The binder covered a surface built around an exposed β-strand of the target, together with the face of a neighboring helix. The target was a eukaryotic protein, adenylate kinase isoenzyme 6 homolog isoform X2, possibly just one domain of it, and the binder was an 83-residue miniprotein. All structures and outcomes described here were predicted by computation, and none was checked by experiment.

Target sequence: MAQKREKPNILITGTPGTGKTTTASALAEATSLRHINVGDLVKEKNLHDGWDEEFDCYVINEDLVCDELEDLMEEGGNIVDHHGCDFFPERWFDRIVVLQTDNSVLYDRLTKRFYWRRPKTVIEKILSWH

Starting binder: MIRSLDYYYDEDGRPVAIIIQLDGDDEDDDGDSSVLYALLYILLSHDDEYRNREFYQYLQRAIDNGEEIDFESAQAAYEAIKQ

Modelled complex:
Amino acid sequence: MAQKREKPNILITGTPGTGKTTTASALAEATSLRHINVGDLVKEKNLHDGWDEEFDCYVINEDLVCDELEDLMEEGGNIVDHHGCDFFPERWFDRIVVLQTDNSVLYDRLTKRFYWRRPKTVIEKILSWH
Amino acid sequence: MIRSLDYYYDEDGRPVAIIIQLDGDDEDDDGDSSVLYALLYILLSHDDEYRNREFYQYLQRAIDNGEEIDFESAQAAYEAIKQ
């Protein structure tokens, strides 16, 4: 694993419609870290293999995205927001935040891919939602 | 609105991930202070279980009181915690 960066790299990921971009923007503003929206980066730098008319989206070229981000991730101090995480090198991120609205397979894939230890639930409620 | 939080740790015991379960009935005001406070906790937390717990309680109190906390204030509060 990457050891100590002077400033952390944080991945904000999760299911669609959970406010990842808004959350990443707010955190970046609060911490003065750099906000990187992968979707915007792909369009702006043409890091794709064209438009998929069936799904109405760009086909992301994962190798190009990783090449584009490598120097920034090595520098640190980045908040990356993206709905996926499968192609990012594990060594890039010091913290991963997953936003989800239902029981999704995303958390299961993350725990298997990164060999995370069993969760220790410190507090179920930051807000008094009961 | 945050429904639950789960922390995950790597093989060295370092906190590496947080899973935030949301209600999913609100698409535009997830920028309220509760999400920011959870993110500040994960960003500032280290290997000190006691300090992390005390800091979490500080953030929870701020949320309960409707207080706004910026990063500089949160960092100072975290560093001020001692035995």

In the starting model, the binder's second strand, from Val16 to Leu22, lay alongside the target's strand and made backbone hydrogen bonds with Ile96, Val98 and Gln100. From the binder's first helix, Leu39 rested against target Leu27 and Val97, and Ile42 met target Arg95. Binder Phe71, on the third helix, leaned on target Thr31. Each candidate was made from the best design so far, called the parent, and compared with it.

The first candidate changed alanine 38 to leucine, in the binder's first helix, and came out level with the parent in the prediction. Neither side chain kept a lasting contact with the target, so although the binder moved, the extra hydrophobic bulk found no partner there. The starting design remained the parent.

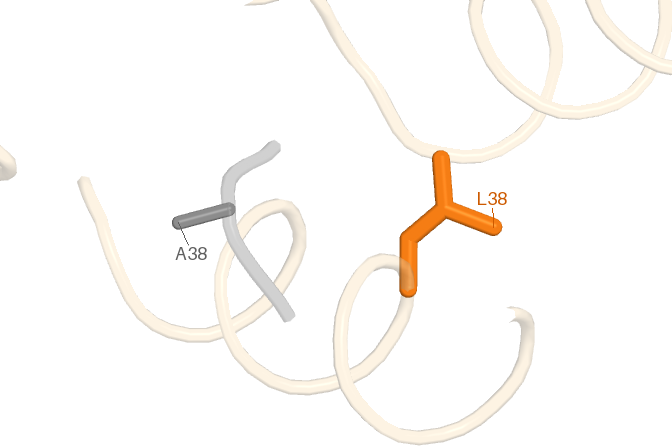
Binder alanine 38 to leucine, with the old side chain in gray and the new in orange; target residues, blue in these close-ups, were too distant to be drawn here. Throughout, dashed lines are the polar contacts of just the one model drawn; the text follows the consensus of the predictions, so the two can differ.

Changing tyrosine 7 to tryptophan, on the first strand, was computed to be neutral. The tyrosine had no regular partner on the target, and the larger ring only grazed target Pro119. Binder Tyr8 gained a hydrogen bond to target Tyr107, and binder Ile19 settled against that same residue, but these additions brought no advantage and the mutation was not kept.

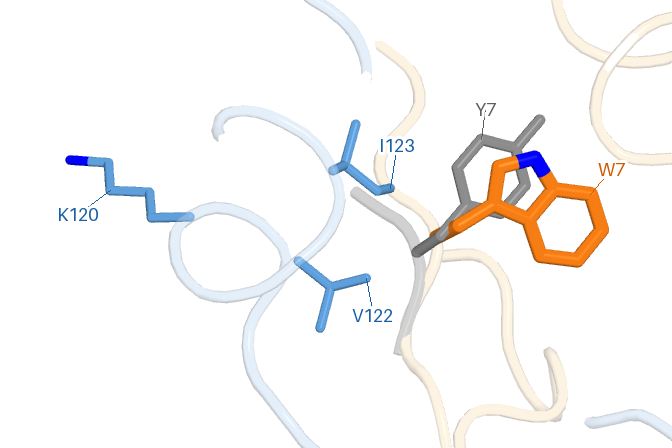
Binder tyrosine 7 to tryptophan, near target Lys120, Val122 and Ile123.

The next candidate paired tyrosine 7 to phenylalanine with isoleucine 42 to leucine, and it scored far above the parent. Phe7 stayed clear of the target, while Leu42 kept both the backbone hydrogen bond and the packing that isoleucine had made with target Arg95. The visible gains lay elsewhere. As the binder repositioned, its Leu36 reached target Leu27, its Ser45 made a hydrogen bond to target Arg95, and its His46 bonded to the backbone of target Arg5. Leucine generally suits a helix better than β-branched isoleucine, which may have helped, but the credit could not be divided. Both mutations were carried forward.

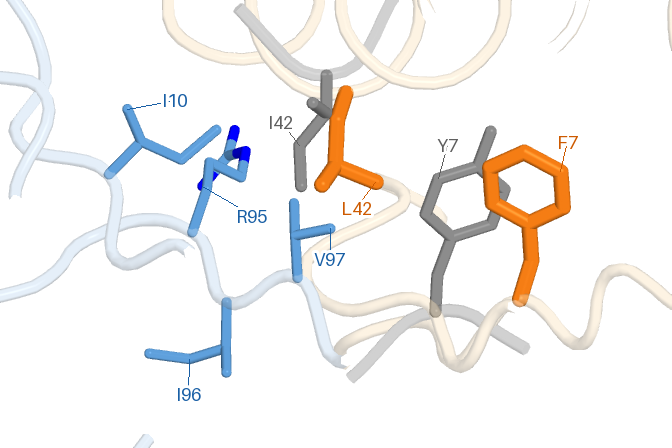
Binder isoleucine 42 to leucine and tyrosine 7 to phenylalanine, with target Ile10, Arg95, Ile96 and Val97.

Histidine 46 to tyrosine, in the loop after the first helix, scored about the same as the parent. Besides its bond to target Arg5, the histidine had touched target Lys7, Pro8 and Asp94. Tyrosine preserved all of this and spread further, onto target Lys4 and Arg95. A broader footprint near the target's N-terminus evidently added little, and the parent was unchanged.

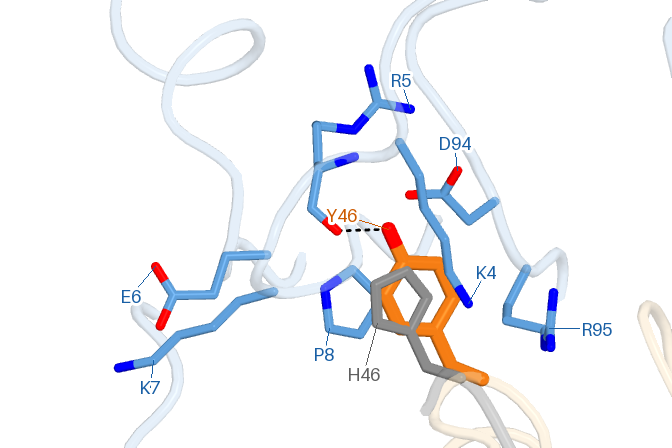
Binder histidine 46 to tyrosine, among target Lys4, Arg5, Lys7, Pro8, Asp94 and Arg95.

For histidine 46 to serine, the predicted effect was positive. The small serine gave up the histidine's contacts altogether. In the new placement, binder Leu43 left target Pro8 and binder Ser45 lost its hydrogen bond to target Arg95, while binder Phe71 regained its hold on target Thr31. One reading is that either ring at position 46 tied the binder to a dispensable patch, and that serine let it settle better elsewhere. This candidate became the parent.

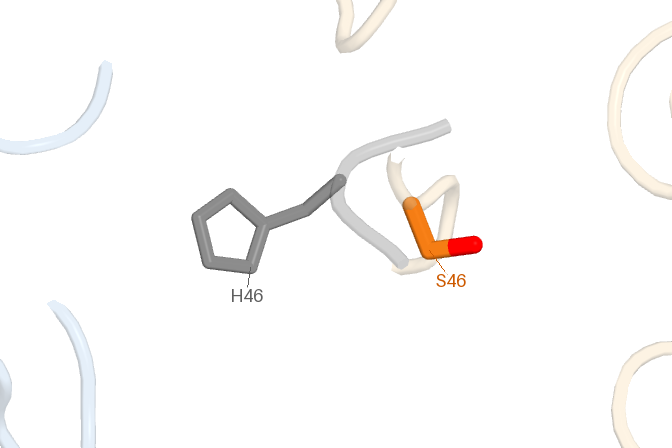
Binder histidine 46 to serine, with no target residue near enough to be drawn.

Arginine 3 to lysine, on the first strand, together with phenylalanine 71 to tryptophan, left the prediction essentially unchanged. Lysine retained the positive charge but lost a faint contact with target Asp102. Tryptophan lay against target Thr31 much as phenylalanine had, suggesting that this spot on the helix could accommodate either ring. Neither mutation was retained.

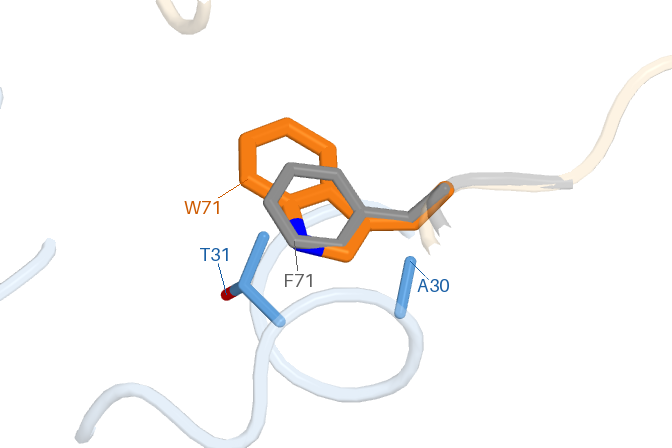
Binder phenylalanine 71 to tryptophan, beside target Ala30 and Thr31.

A candidate combining isoleucine 18 to valine, glutamine 21 to arginine and leucine 43 to isoleucine came out ahead in the prediction. Val18, still β-branched and well suited to a strand, kept the backbone bonds to target Ile96 and Val98 and the contact with Val97. Arg21 gave up the glutamine's hydrogen bond to target Gln100 and only brushed Gln100 and Asn103. In the first helix, Ile43 held on to target Ile10 but no longer reached Leu27 or Arg95. The binder also moved, and these diminished contacts did not explain the gain. All three mutations passed into the new parent.

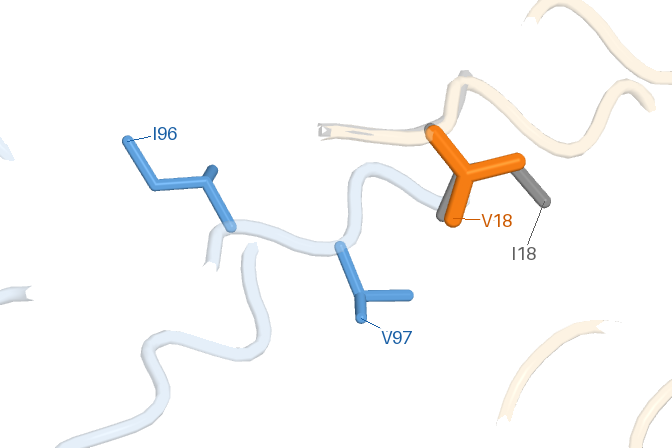
Binder isoleucine 18 to valine, next to target Ile96 and Val97.

Isoleucine 19 to threonine, in the middle of the pairing strand, was computed to be unfavorable. Isoleucine had spanned target Val98 and Gln100, whereas threonine reached only Gln100. Both residues are β-branched, so the likelier cost was the loss of nonpolar cover over Val98 when a shorter, hydroxyl-bearing side chain took over. The parent kept Ile19.

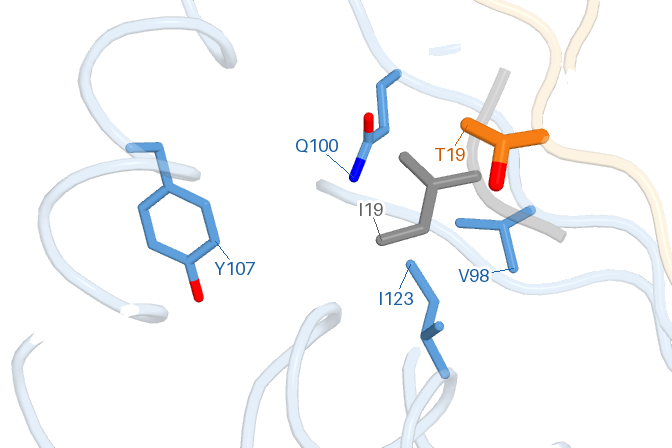
Binder isoleucine 19 to threonine, with target Val98, Gln100, Tyr107 and Ile123.

With phenylalanine 7 to isoleucine, the design fell far behind in the prediction. Isoleucine actually acquired a contact that phenylalanine lacked, with target Ile126, and binder Ser45 gained a backbone hydrogen bond to target Arg95 as the binder shifted. The interface contacts therefore did not account for the loss. Since tyrosine and tryptophan had been interchangeable here, an aromatic ring may have mattered to the binder's own fold or orientation. Phe7 stayed.

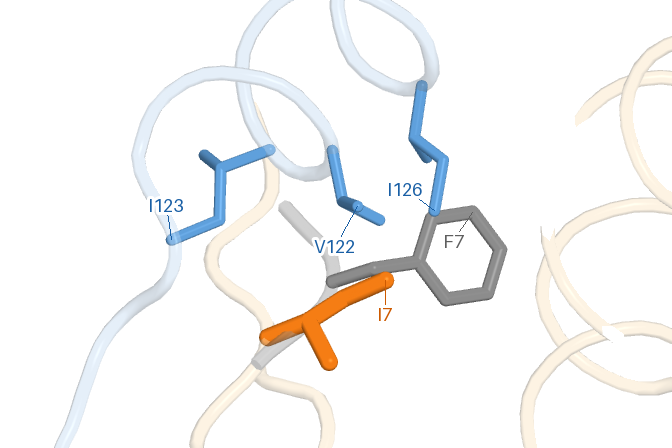
Binder phenylalanine 7 to isoleucine, near target Val122, Ile123 and Ile126.

The predicted effect of alanine 17 to glutamate, on the pairing strand, was negligible. Glutamate rested against target Ile96 just as alanine had. Its methylene groups may have supplied that contact while the charged tip stayed exposed. The mutation was tolerated but not adopted.

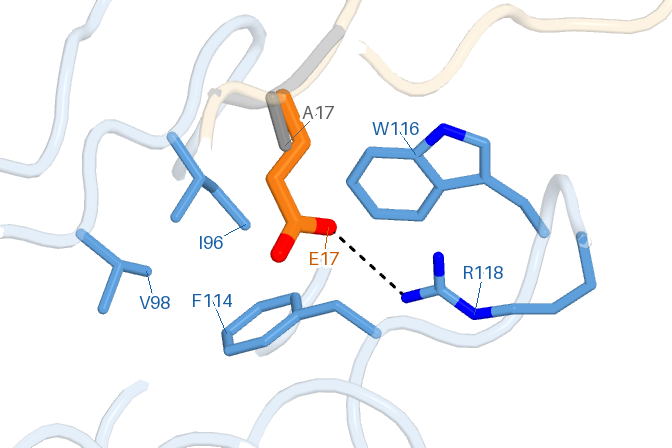
Binder alanine 17 to glutamate, with target Ile96, Val98, Phe114, Trp116 and Arg118.

Glutamate 27 to isoleucine, aspartate 32 to isoleucine and leucine 36 to alanine, made together, scored below the parent. None of the original residues, in a loop and the first helix, had been in sustained contact in this parent. Their replacements made only glancing contacts: Ile27 with target Thr18 and Thr23, Ile32 with Thr22 and Ala26, and Ala36 with Leu27. The repositioned binder also brought its Ile2, Leu5 and Tyr8 against target Trp129, Leu127 and Trp116, respectively. Swapping surface charges for poorly buried hydrophobic groups may have been costly, though no single mutation could be blamed. The set was discarded.

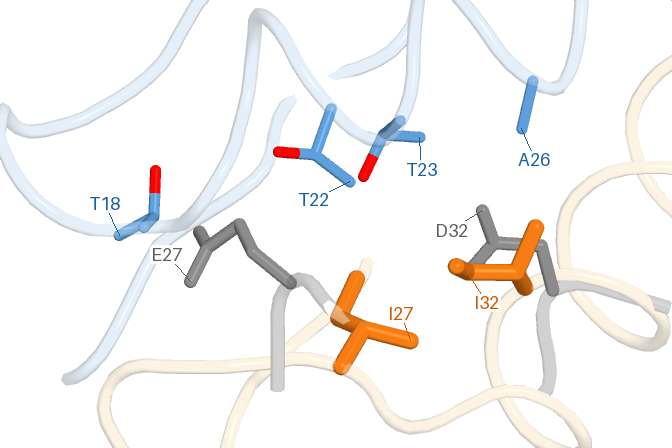
Binder glutamate 27 to isoleucine and aspartate 32 to isoleucine, near target Thr18, Thr22, Thr23 and Ala26.

Tyrosine 41 to isoleucine, in the first helix, had a strongly negative predicted effect. Neither residue engaged the target consistently, so direct contacts offered no explanation. The binder did move, and perhaps the tyrosine had helped support the helix that presented Leu39 and Leu42. The parent stood.

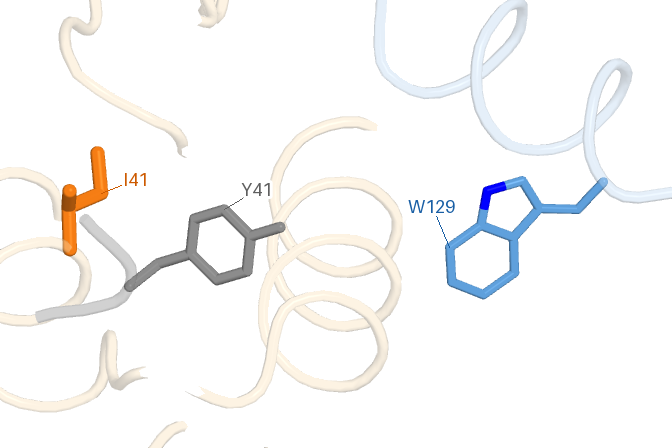
Binder tyrosine 41 to isoleucine, with target Trp129.

Valine 16 to isoleucine, combined with isoleucine 19 to threonine, came out far behind in the prediction. Ile16 preserved the backbone pairing with target Ile96, and Thr19 again lost target Val98. The drop exceeded that for threonine alone, so Ile16 apparently added a penalty in this setting, for reasons its contacts did not reveal. Neither was kept.

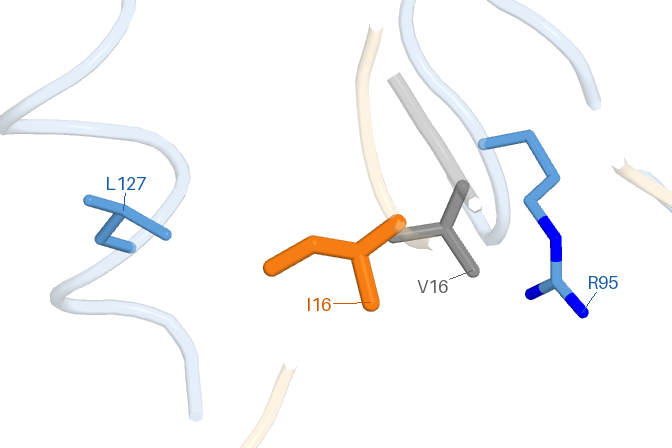
Binder valine 16 to isoleucine, with target Arg95 and Leu127.

Another candidate changed phenylalanine 7 to leucine and phenylalanine 71 to leucine, and it scored far below the parent. Position 7 remained away from the target. At position 71, the ring had covered target Ala30 and Thr31, while leucine reached only Thr31. The result agreed with an aromatic preference at position 7, but the reduced cover of the target's helix could also have contributed. Both phenylalanines stayed.

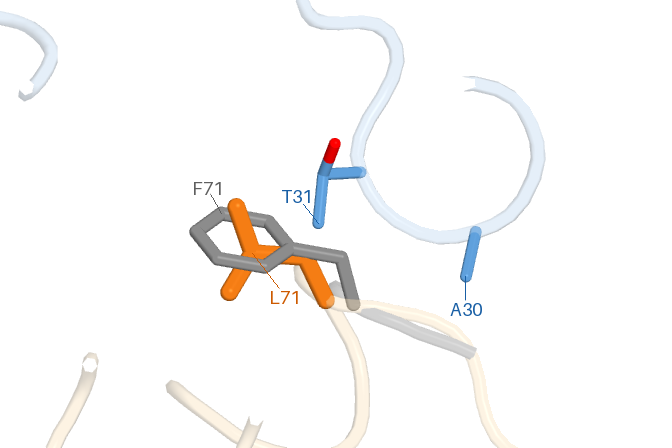
Binder phenylalanine 71 to leucine, beside target Ala30 and Thr31.

Serine 45 to tyrosine, just past the first helix, was computed to be highly unfavorable. Serine had lightly touched target Arg95, and tyrosine found no stable partner as the binder shifted. So slight a lost contact hardly explained the drop; a bulky residue may have fitted this loop poorly. The parent was retained.

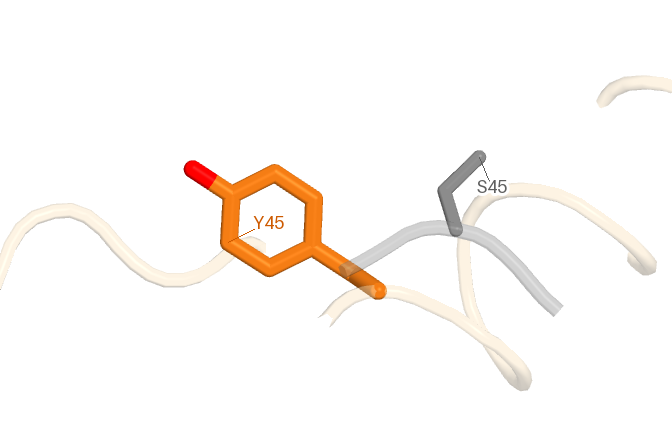
Binder serine 45 to tyrosine, with no target residue within drawing range.

The predicted effect was sharply negative for arginine 21 to isoleucine, leucine 42 to phenylalanine and arginine 53 to valine in combination. Ile21 merely skimmed target Gln100, Thr101 and Asp102, and position 53, in the second helix, was out of contact before and after. Phe42 still lay against target Arg95 but lost the backbone hydrogen bond, while binder Leu36 gained a contact with target Ala26. The larger ring may have displaced the helix end, although its effect was not isolated. These mutations were dropped.

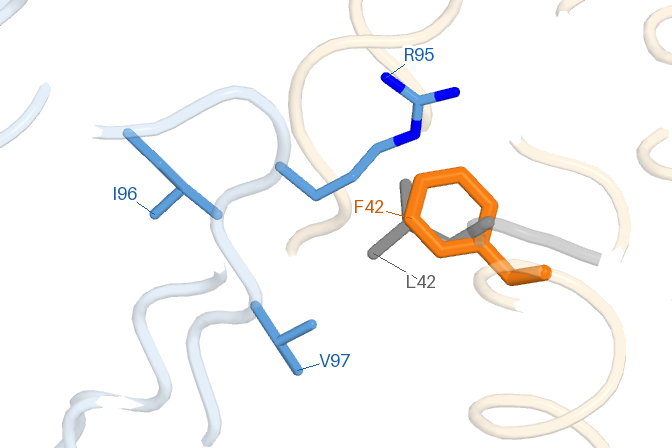
Binder leucine 42 to phenylalanine, with target Arg95, Ile96 and Val97.

Valine 16 to asparagine, isoleucine 19 to tyrosine and serine 45 to isoleucine together finished far behind the parent in the prediction. Asn16 maintained the backbone pairing with target Ile96, though asparagine generally favors strands less than valine does. Tyr19 touched target Val98 but lost Gln100, and Ile45 stayed on the fringe of target Arg95. Any of the three could have contributed, and none was carried forward.

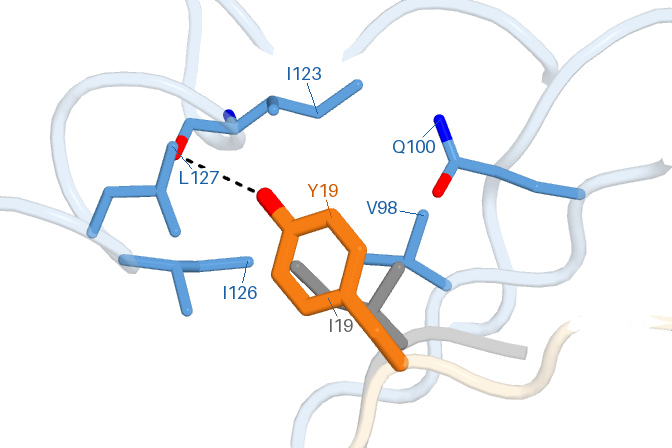
Binder isoleucine 19 to tyrosine, with target Val98, Gln100, Ile123, Ile126 and Leu127.

The best design overall therefore carried Phe7, Val18, Arg21, Leu42, Ile43 and Ser46. It scored far above the starting binder, and its interface was predicted with confidence.

Final binder: MIRSLDFYYDEDGRPVAVIIRLDGDDEDDDGDSSVLYALLYLILSSDDEYRNREFYQYLQRAIDNGEEIDFESAQAAYEAIKQ

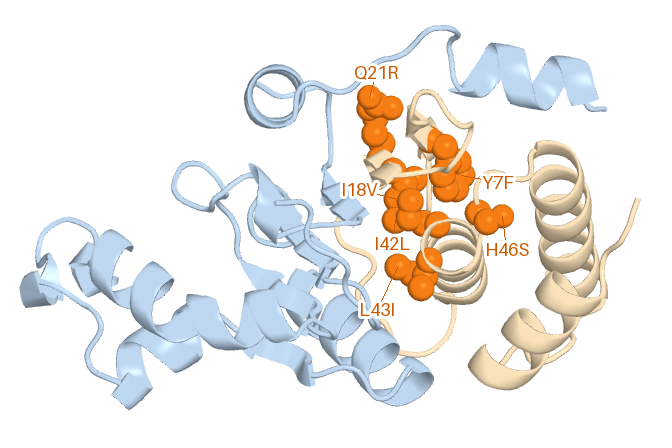
The final complex, with the target in pale blue, the binder in pale orange and the side chains that differ from the start as orange spheres.

Against this target, the predictions favored a binder strand that paired with the backbone of target Ile96, Val98 and Gln100, through binder Val16, Val18, Ile20 and Leu22. Mostly β-branched, nonpolar side chains lined this strand, with Val18 against target Val97, Ile20 against Leu99 and Ile19 bridging Val98 and Gln100. Position 17 accepted alanine or glutamate. Beside the strand, the favored design used aliphatic helix residues: Leu39 on target Leu27 and Val97, Ile43 on Ile10, and Leu42 on Arg95, which also formed hydrogen bonds with the backbones of binder Pro15 and Leu42. An aromatic residue at binder position 71 covered the target's helix at Ala30 and Thr31.

At the margins, the predictions favored keeping rings at binder positions 7 and 41 and small serines at 45 and 46. They argued against threonine at position 19 and gave no reward for reaching toward the target's N-terminus or for the candidate that added hydrophobic groups at the rim. Additional contacts alone were a poor guide to predicted binding.